The target is an SprT-like domain-containing protein from Pseudomonadota, possibly a single domain of it. The family is related to zinc-dependent metalloproteases.

Target sequence: MAKARKKLDRLRQLHAWMQSRYATPHPTTLRFVRQCADAHGYVEMYRRKLRITLVQTAPSYHLVMILIHEYAHCMAWGHHKVPKPDHGAEWSLAMGEIYRELYEGDGWRQSCEVKW

The binder is a nanobody of 119 residues, numbered sequentially along the chain rather than by an antibody scheme.

Starting design: QVKLQESGGGLVQPGESLTLSCAVSVRDSLVFVIGWYRQAPGKQREMVASIFLPRPAKYLDSVKGRFTVSRDNTKNTVKLQMNSLKPEDTAIYYCNARIIEDAKLEQYWGQGTQVTVSS

Predicted structure:
């Protein structure tokens, strides 16, 4: 359905925006799966890249939060000794930076009204 | 394209209430941040309330406890309930939507609705 495809495209745009704004120790990639996971998203080291996986059937705004959450782990990657990310200080700072920009940042381009 | 239309403004007495509505028209359903701003004569536009579900709404300190922003995902409508209105709340109120398109930050404004609180 066109609505579902636009949802995924918007999530890819959010990922690209974060890549342009927030450095990570390793390159990041984004993929979608239809189902089969108990979690709605996660990040893992895969072929020397940080692969973010999202379960595409979850609601759009939930996936937005998950994507930001997992990207913050990518920003904080390498500050843990376990095979999975944790929610330490570096992750918390990364989360705060992203949300502050989204809520309060000055980088939003003013768009003119567009008519059909 | 994104279109925003405010409604619900008017003239009221101090202590009364108004509900502002913002009809948000988008070609897809993913909108990141929606907020209400106001501009009084001779002042700069200021953020009044913003909502980025499911995160808690954010409010200007002077309206906390009096104003409540809510979003109806089924109607693509964002509402601002304004209670205990004061003359200093007099302003043009604008709806704003913030969207990421083509990996860039984009924002869109409505045309505004006047709220006047008189004694």
């Amino acid at each position: 359905m066109a609505k579902a495809r636009k949802k995924l495209d918007r999530l890819r745009q959010l990922h690209a925006w974060m890549q342009s704004r927030y450095a990570t120790p390793h390159p990041t990639t984004l993929r979608f799966v239809r189902q089969c996971a108990d979690a709605h998203g996660y990040v893992e080291m895969y072929r020397r890249k940080l692969r973010i996986t999202l379960v595409q059937t979850a609601p759009s705004y939930h996936l937005v939060m998950i994507l930001i959450h997992e990207y913050a782990h990518c920003m904080a990657w390498g500050h843990h000794k376990v095979p999975k990310p944790d929610h330490g200080a570096e992750w918390s700072l990364a989360m705060g930076e992203i949300y502050r920009e989204l809520y309060e940042g000055d980088g939003w381009r003013q768009s003119c009204e567009v008519k059909w | 394209q994104v279109k925003l239309q405010e409604s619900g403004g008017g003239l009221v007495q101090p202590g009364e209430s108004l509900t502002l509505s913002c009809a948000v028209s988008v070609r897809d359903s993913l909108v990141f941040v929606i907020g209400w701003y106001r501009q009084a004569p001779g002042k700069q536009r200021e953020m009044v309330a913003s909502i980025f579900l499911p995160r808690p709404a954010k409010y200007l300190d002077s309206v906390k406890g009096r104003f409540t922003v809510s979003r109806d995902n089924t109607k693509n409508t964002v509402k601002l309930q304004m209670n205990s209105l004061k003359p200093e709340d007099t302003a043009i109120y604008y709806c704003n939507a913030r969207i990421i398109e083509d990996a860039k930050l984009e924002q869109y404004w409505g045309q505004g609705t006047q709220v006047t609180v008189s004694s």

In the starting model, the nanobody covered three kinds of surface on the target. One was basic, around K6 and R10. Another was apolar and aromatic, formed by L14, W17, V64, M65, Y99, L102 and Y103. The third was acidic, near E104. The binder's D28 paired with R10, its F52 lay across the apolar patch, its K58 paired with E104, and its CDR3 ran along Q13, W17 and W108.

All structures and outcomes here are computed, and every statement about binding is a prediction drawn from a modelled interface, not a measurement. Each mutant was compared with the baseline, the best-ranked design up to that point.

### Mutant 1: positions 52, 54 and 103

The mutations were F to V at position 52 and P to A at position 54, both in CDR2, and A to T at position 103 in CDR3. F52 had covered the target's V64, I68, Y99, L102 and Y103. P54 touched Y61 and M65, while A103 sat on A16 and hydrogen-bonded to Q13 through its backbone. Predicted binding was greatly reduced, and the baseline stayed. The model gave no reliable placement, so no new contacts can be read. Valine is much smaller than phenylalanine and may have left the apolar patch underfilled.

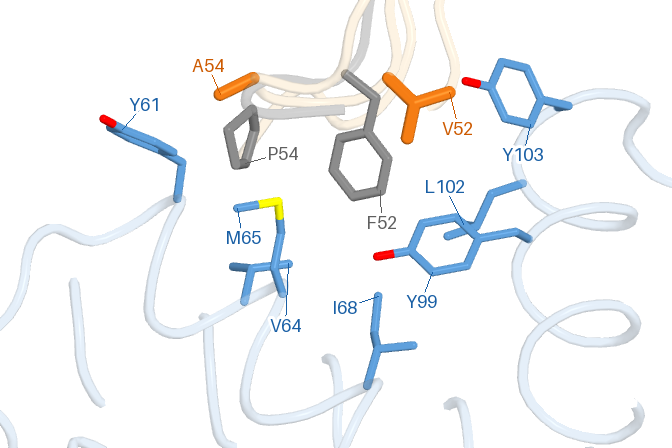
F to V at position 52 and P to A at position 54, near target residues Y61, V64, M65, Y99 and Y103; old side chains are gray, new ones orange and target residues blue. Throughout, dashed lines are the polar contacts of just the one model drawn; some don't hold up in repeat predictions, and the text doesn't count them.

### Mutant 2: positions 52 and 98

Here F became L at position 52, and R became K at position 98 in CDR3. The R98 side chain had hydrogen-bonded to the backbone of the target's Y103 and rested on W108; F52 had its earlier contacts. The mutant ranked worse, leaving the baseline in place. Without a dependable pose, the contacts cannot say which mutation mattered.

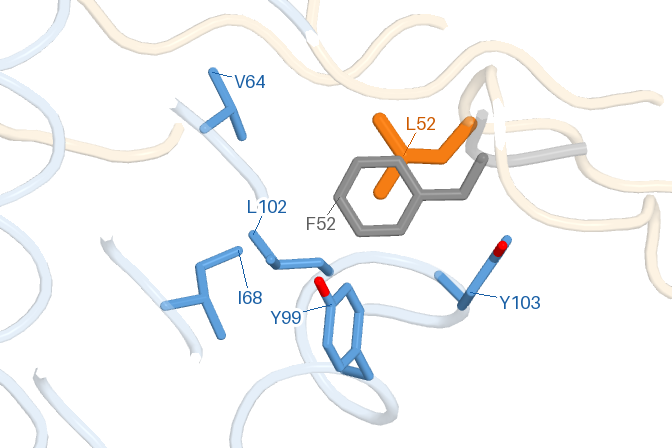
F to L at position 52, near target residues V64, I68, Y99, L102 and Y103.

### Mutant 3: positions 32, 52 and 103

Three mutations were combined: F to L at position 32 in CDR1, F to L at position 52, and A to S at position 103. F32 had lain against the target's L14 and V64; F52 and A103 were as in the starting design. The modelled interaction got stronger, and this mutant became the baseline. The binder shifted. L32 now met V64 and L102, L52 kept Y99 and Y103, and S103 only grazed Q13, A16 and W17. D28 paired with K6, although K58 lost its salt bridge with E104. The smaller leucines may have let the loops settle differently, but the three effects cannot be separated.

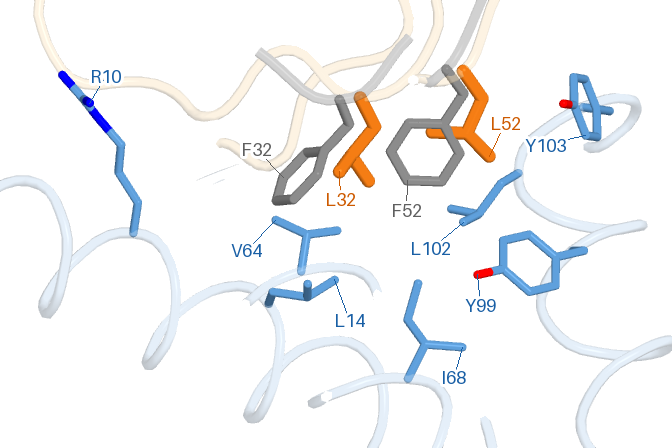
F to L at positions 32 and 52, near target residues L14, V64, Y99, L102 and Y103.

### Mutant 4: positions 55, 58 and 103

The mutations were R to F at position 55 and K to M at position 58 in CDR2, with S to T at position 103. R55 had rested on the target's Y99 and K58 on Y103, while S103 made only glancing contact. This mutant was far less likely to bind, by the model, so the baseline was kept. No trustworthy pose emerged. Two positive charges were lost from a binder that faces acidic E104, which may have contributed.

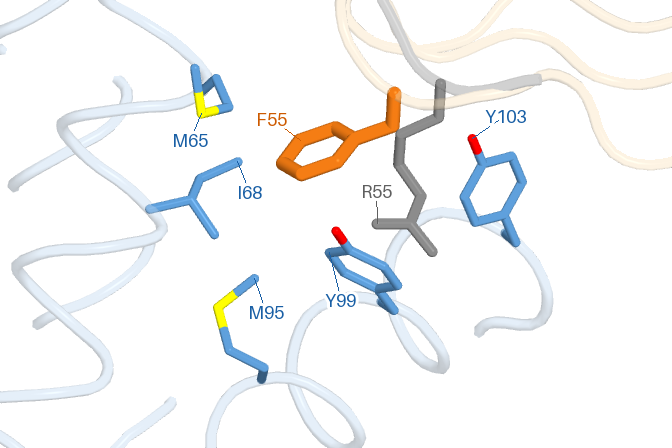
R to F at position 55, near target residues M65, M95, Y99 and Y103.

### Mutant 5: positions 29 and 54

S became M at position 29 in CDR1, and P became G at position 54. S29 had scarcely met the target's R10, whereas P54 touched Y61 and M65. Predicted binding was improved, and the mutant became the baseline. In a shifted pose, M29 reached K7, R10, L11 and S60. G54 had no lasting contact, but neighboring L53 met V64, and D28 paired with R10 instead of K6. The longer, apolar methionine probably helped by covering more surface, though the glycine's share is unknown.

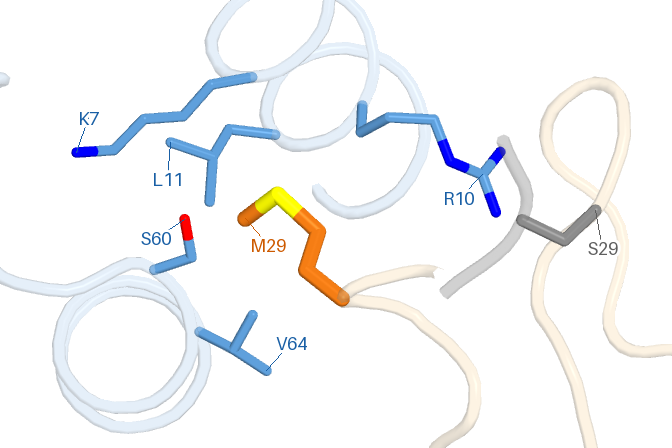
S to M at position 29, near target residues K7, R10, L11, S60 and V64, with the old binder laid onto the new pose.

### Mutant 6: positions 29, 52 and 103

This mutant carried M to S at position 29, L to F at position 52 and S to P at position 103. The first two restored starting residues. M29 had covered the target's K7, R10, L11 and S60; L52 lay on Y99, L102 and Y103; S103 was at the edge of Q13, A16 and W17. It ranked far worse, and the baseline stood. The model offered no firm pose. Serine is too short to replace methionine's apolar cover, one possible factor among three.

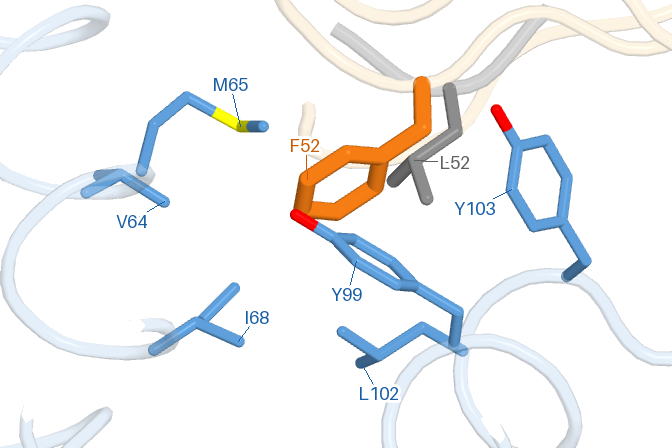
L to F at position 52, near target residues V64, M65, Y99, L102 and Y103.

### Mutant 7: positions 28, 50 and 103

D became T at position 28 in CDR1, S became I at position 50 in CDR2, and S became Q at position 103. D28 had formed a salt bridge with the target's R10, S50 rested on Y103, and S103 made slight contact. The modelled interaction became much weaker, so the baseline was unchanged. T28 only brushed R10, I50 stayed on Y103, and Q103 settled on A16. Threonine has no charge to pair with R10, a likely part of the loss.

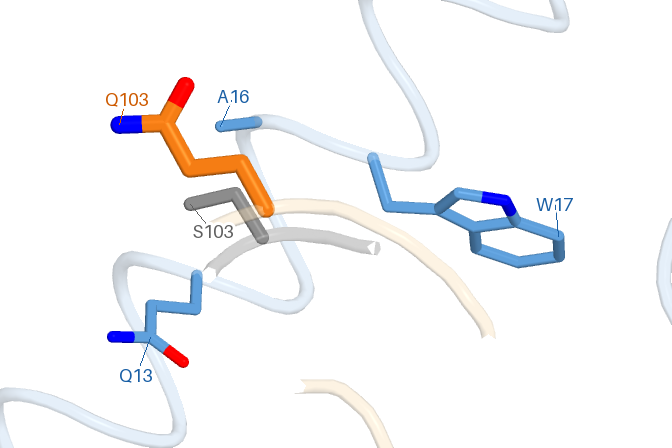
S to Q at position 103, near target residues Q13, A16 and W17.

### Mutant 8: positions 52, 103 and 105

The mutations were L to I at position 52, S to F at position 103 and L to M at position 105 in CDR3. L52 had covered the target's Y99, L102 and Y103, and L105 lay against W17 and L102; S103 had only weak contact. Predicted binding was greatly reduced, and the baseline carried on. No reliable pose was available. Phenylalanine may simply be too bulky for position 103.

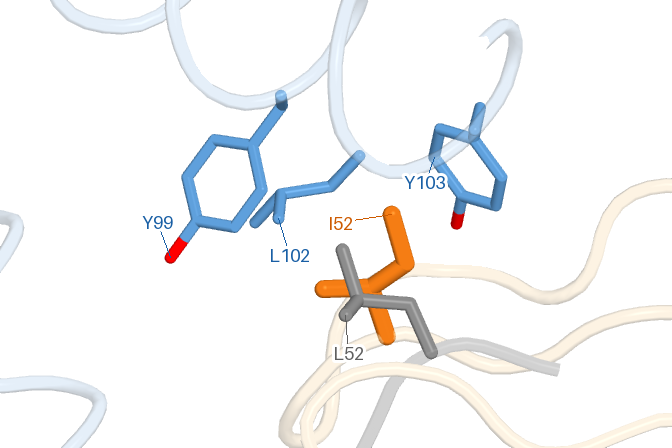
L to I at position 52, near target residues Y99, L102 and Y103.

### Mutant 9: positions 33, 58 and 98

V became L at position 33 in CDR1, K became F at position 58, and R became T at position 98. V33 had touched the target's L102 and Y103, and K58 rested on Y103. The R98 side chain hydrogen-bonded to the backbone of L102, Y103 and E104. The mutant was far less likely to bind, by the model, and did not replace the baseline. Its pose was too uncertain to interpret. Threonine is shorter and uncharged, so it probably could not replace arginine's reach.

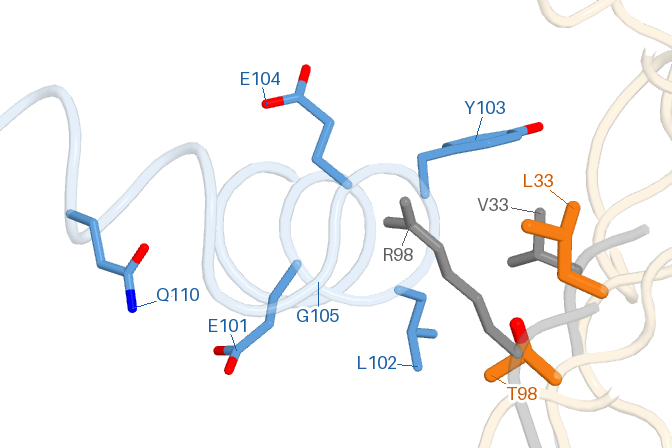
R to T at position 98 and V to L at position 33, near target residues L102, Y103, E104 and G105.

### Mutant 10: positions 29, 98 and 100

Here M became L at position 29, R became K at position 98, and I became L at position 100 in CDR3. M29 and R98 had the contacts already described, and I100 lay on the target's Q13 and W17. This combination ranked worse, so the baseline remained. L29 barely met R10, while the K98 side chain bonded to the backbone of L102 and G105. L100 kept Q13 and W17 and added L14. The shorter leucine's lost cover at position 29 may explain part of the drop.

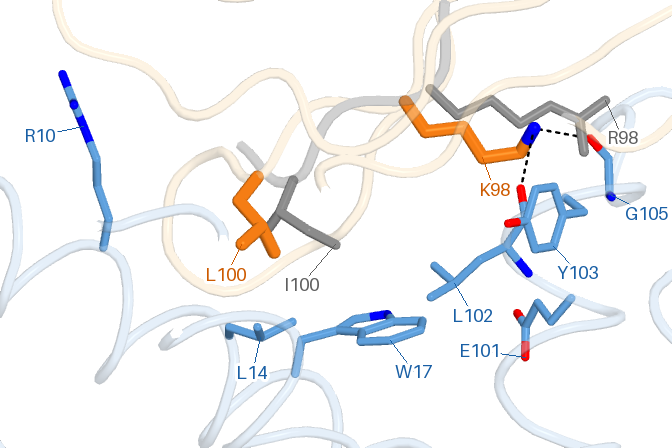
R to K at position 98 and I to L at position 100, near target residues L14, W17, L102, Y103 and G105.

### Mutant 11: positions 28 and 105

The mutations were D to E at position 28 and L to F at position 105. D28 had paired with the target's R10, and L105 had rested on W17 and L102. Predicted binding fell sharply, and the baseline was retained. E28 now paired with K6, and F105 covered L14, W17 and W108, but M29 lost K7, R10 and L11. With charge pairing and aromatic contact both present, the contacts do not clearly explain so large a drop.

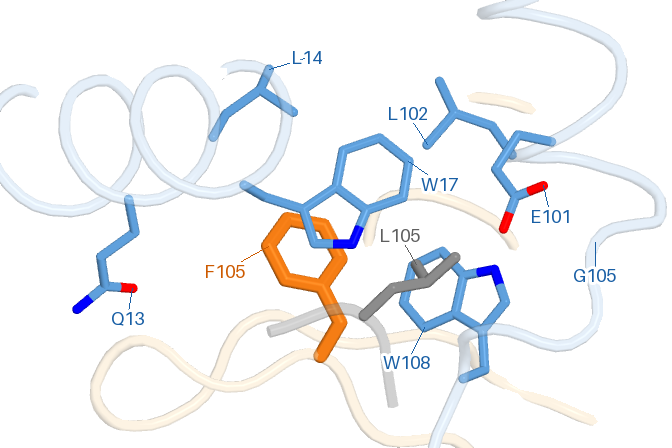
L to F at position 105, near target residues L14, W17, L102 and W108.

### Mutant 12: positions 29 and 58

M became E at position 29, and K became Y at position 58. M29 had covered the target's K7, R10, L11 and S60, and K58 rested on Y103. The mutant ranked worse than the baseline, which stayed in place. E29 hardly touched R10, Y58 kept Y103, and D28 switched its salt bridge from R10 to K6. Losing methionine's apolar cover is a plausible cause.

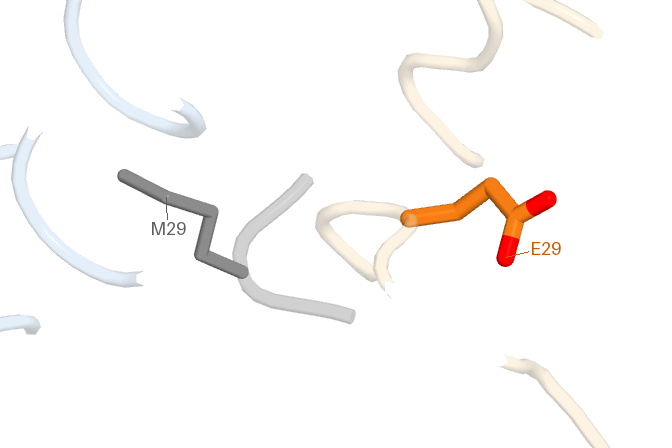
M to E at position 29, with the old binder laid onto the new pose and no target residue close enough to be drawn.

### Mutant 13: positions 29, 52 and 58

This mutant combined M to D at position 29, L to M at position 52 and K to E at position 58. The old residues touched the same target surfaces as before: K7 to S60 for M29, Y99 to Y103 for L52, and Y103 for K58. The modelled interaction got weaker, and the baseline held. D29 kept only S60, with a hydrogen bond; M52 kept Y99 and Y103; E58 stayed on Y103. Putting a negative charge at position 58, near acidic E104, may have been unfavorable.

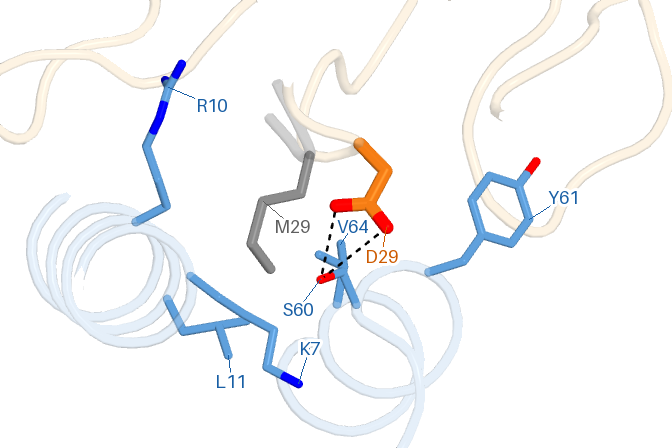
M to D at position 29, near target residues K7, R10, L11 and S60.

### Mutant 14: positions 56, 98 and 107

P became I at position 56 in CDR2, R became K at position 98, and Q became N at position 107 in CDR3. P56 had just reached the target's Y103, R98 held the backbone of L102, Y103 and E104, and Q107 had no steady contact. The mutant ranked better and became the baseline. I56 met M65, and its backbone bonded to Y103. The K98 side chain bonded to the backbone of G105, and N107 touched G107. D28 also paired with K6, although M29 lost K7, R10 and L11. Isoleucine's apolar contact with M65 may have helped, but no single mutation can be credited.

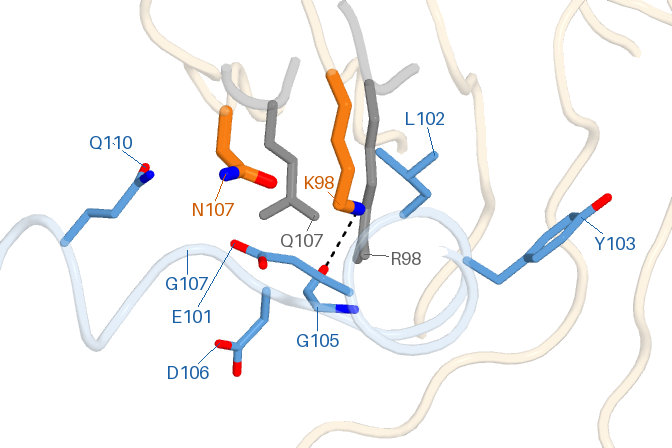
R to K at position 98 and Q to N at position 107, near target residues L102, Y103, G105 and G107.

### Mutant 15: positions 50, 100 and 105

The mutations were S to T at position 50, I to Y at position 100 and L to V at position 105. The S50 side chain had hydrogen-bonded to the backbone of the target's Y103. I100 lay on Q13, L14 and W17, and L105 on W17 and L102. Predicted binding was greatly reduced, leaving the baseline as it was. No settled pose could be read. Valine's smaller side chain may have weakened the apolar contact at position 105.

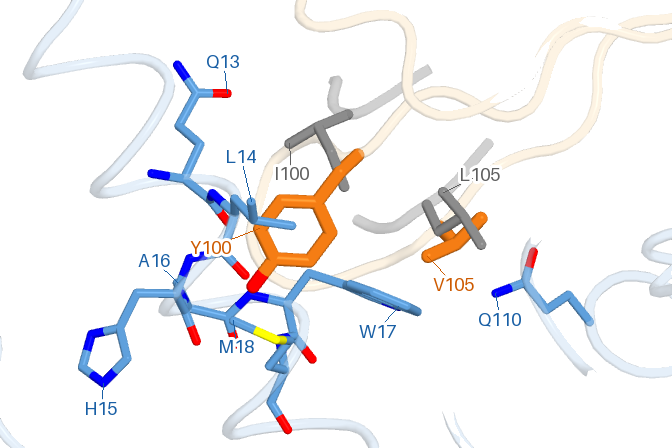
I to Y at position 100 and L to V at position 105, near target residues Q13, L14 and W17, with the mutant laid onto the earlier design's pose.

### Mutant 16: positions 50, 52 and 57

S became L at position 50, L became K at position 52, and A became M at position 57, all in CDR2. S50 had bonded to the target's Y103, L52 covered M65, Y99 and Y103, and A57 only skimmed Y103. This mutant ranked far worse, and the baseline was not replaced. L50 scarcely met Y103, K52 kept only Y103, and M57 found no steady contact. Leucine's side chain cannot hydrogen-bond as serine's did, a likely contributor.

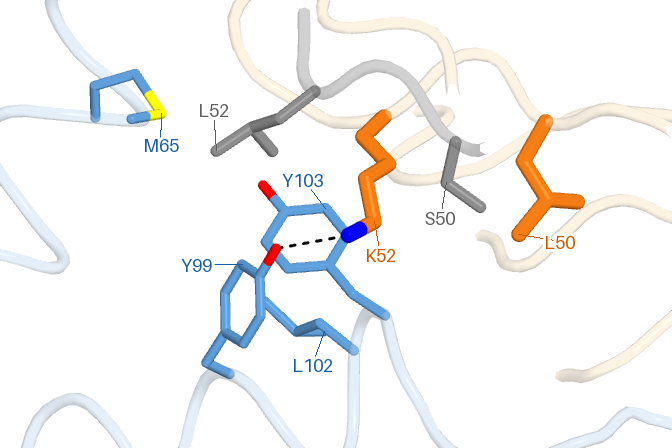
L to K at position 52 and S to L at position 50, near target residues M65, Y99, L102 and Y103.

### Final design

The best design was mutant 14. It differs from the start by M29, L32, L52, G54, I56, K98, S103 and N107, and it was predicted to bind far better, with a confidently modelled interface.

Final design: QVKLQESGGGLVQPGESLTLSCAVSVRDMLVLVIGWYRQAPGKQREMVASILLGRIAKYLDSVKGRFTVSRDNTKNTVKLQMNSLKPEDTAIYYCNAKIIEDSKLENYWGQGTQVTVSS

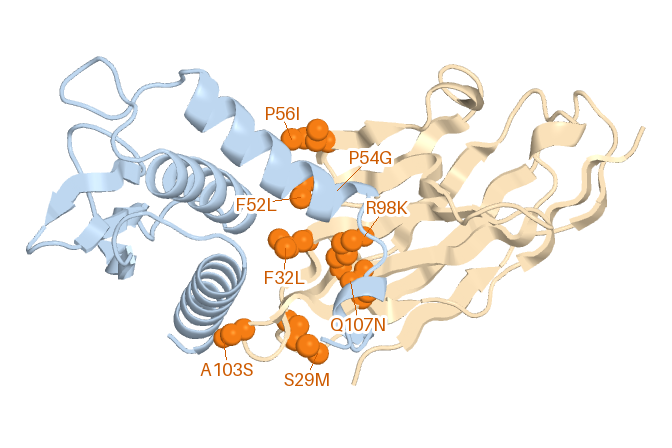
The whole final complex, with the target pale blue, the binder pale orange and the side chains that differ from the start shown as orange spheres.

### What this target wants from a binder

The predictions favor an acid at position 28, facing the target's K6 and R10. Aspartate was kept throughout; threonine and glutamate appeared only in combinations that ranked far worse. Apolar side chains suit the center: L52 over M65, Y99 and Y103, I100 over L14 and W17, and L105 over W17 and L102. Size seems to matter, but L52 itself appeared in both a weaker and a stronger mutant, so its value depends on its partners.

Near Y103 and E104, the predictions favor serine at position 50 and lysine at position 58, which regained its salt bridge with E104 in the final model. A long basic residue at position 98 can hold the target's backbone. Lysine there ranked worse in two combinations and better in a third, so it is not a dependable gain alone. I56 adds contact with M65.

Position 103 is best kept small: threonine, proline, glutamine and phenylalanine all came in mutants that ranked far worse. Methionine at position 29 was favored over serine, leucine, glutamate and aspartate, yet most of its contacts were gone in the final model, so its role is uncertain. The predictions advise against placing charge in the apolar center or removing it from positions 28 and 58. Because nearly every comparison involved several mutations, these are leads to test one at a time.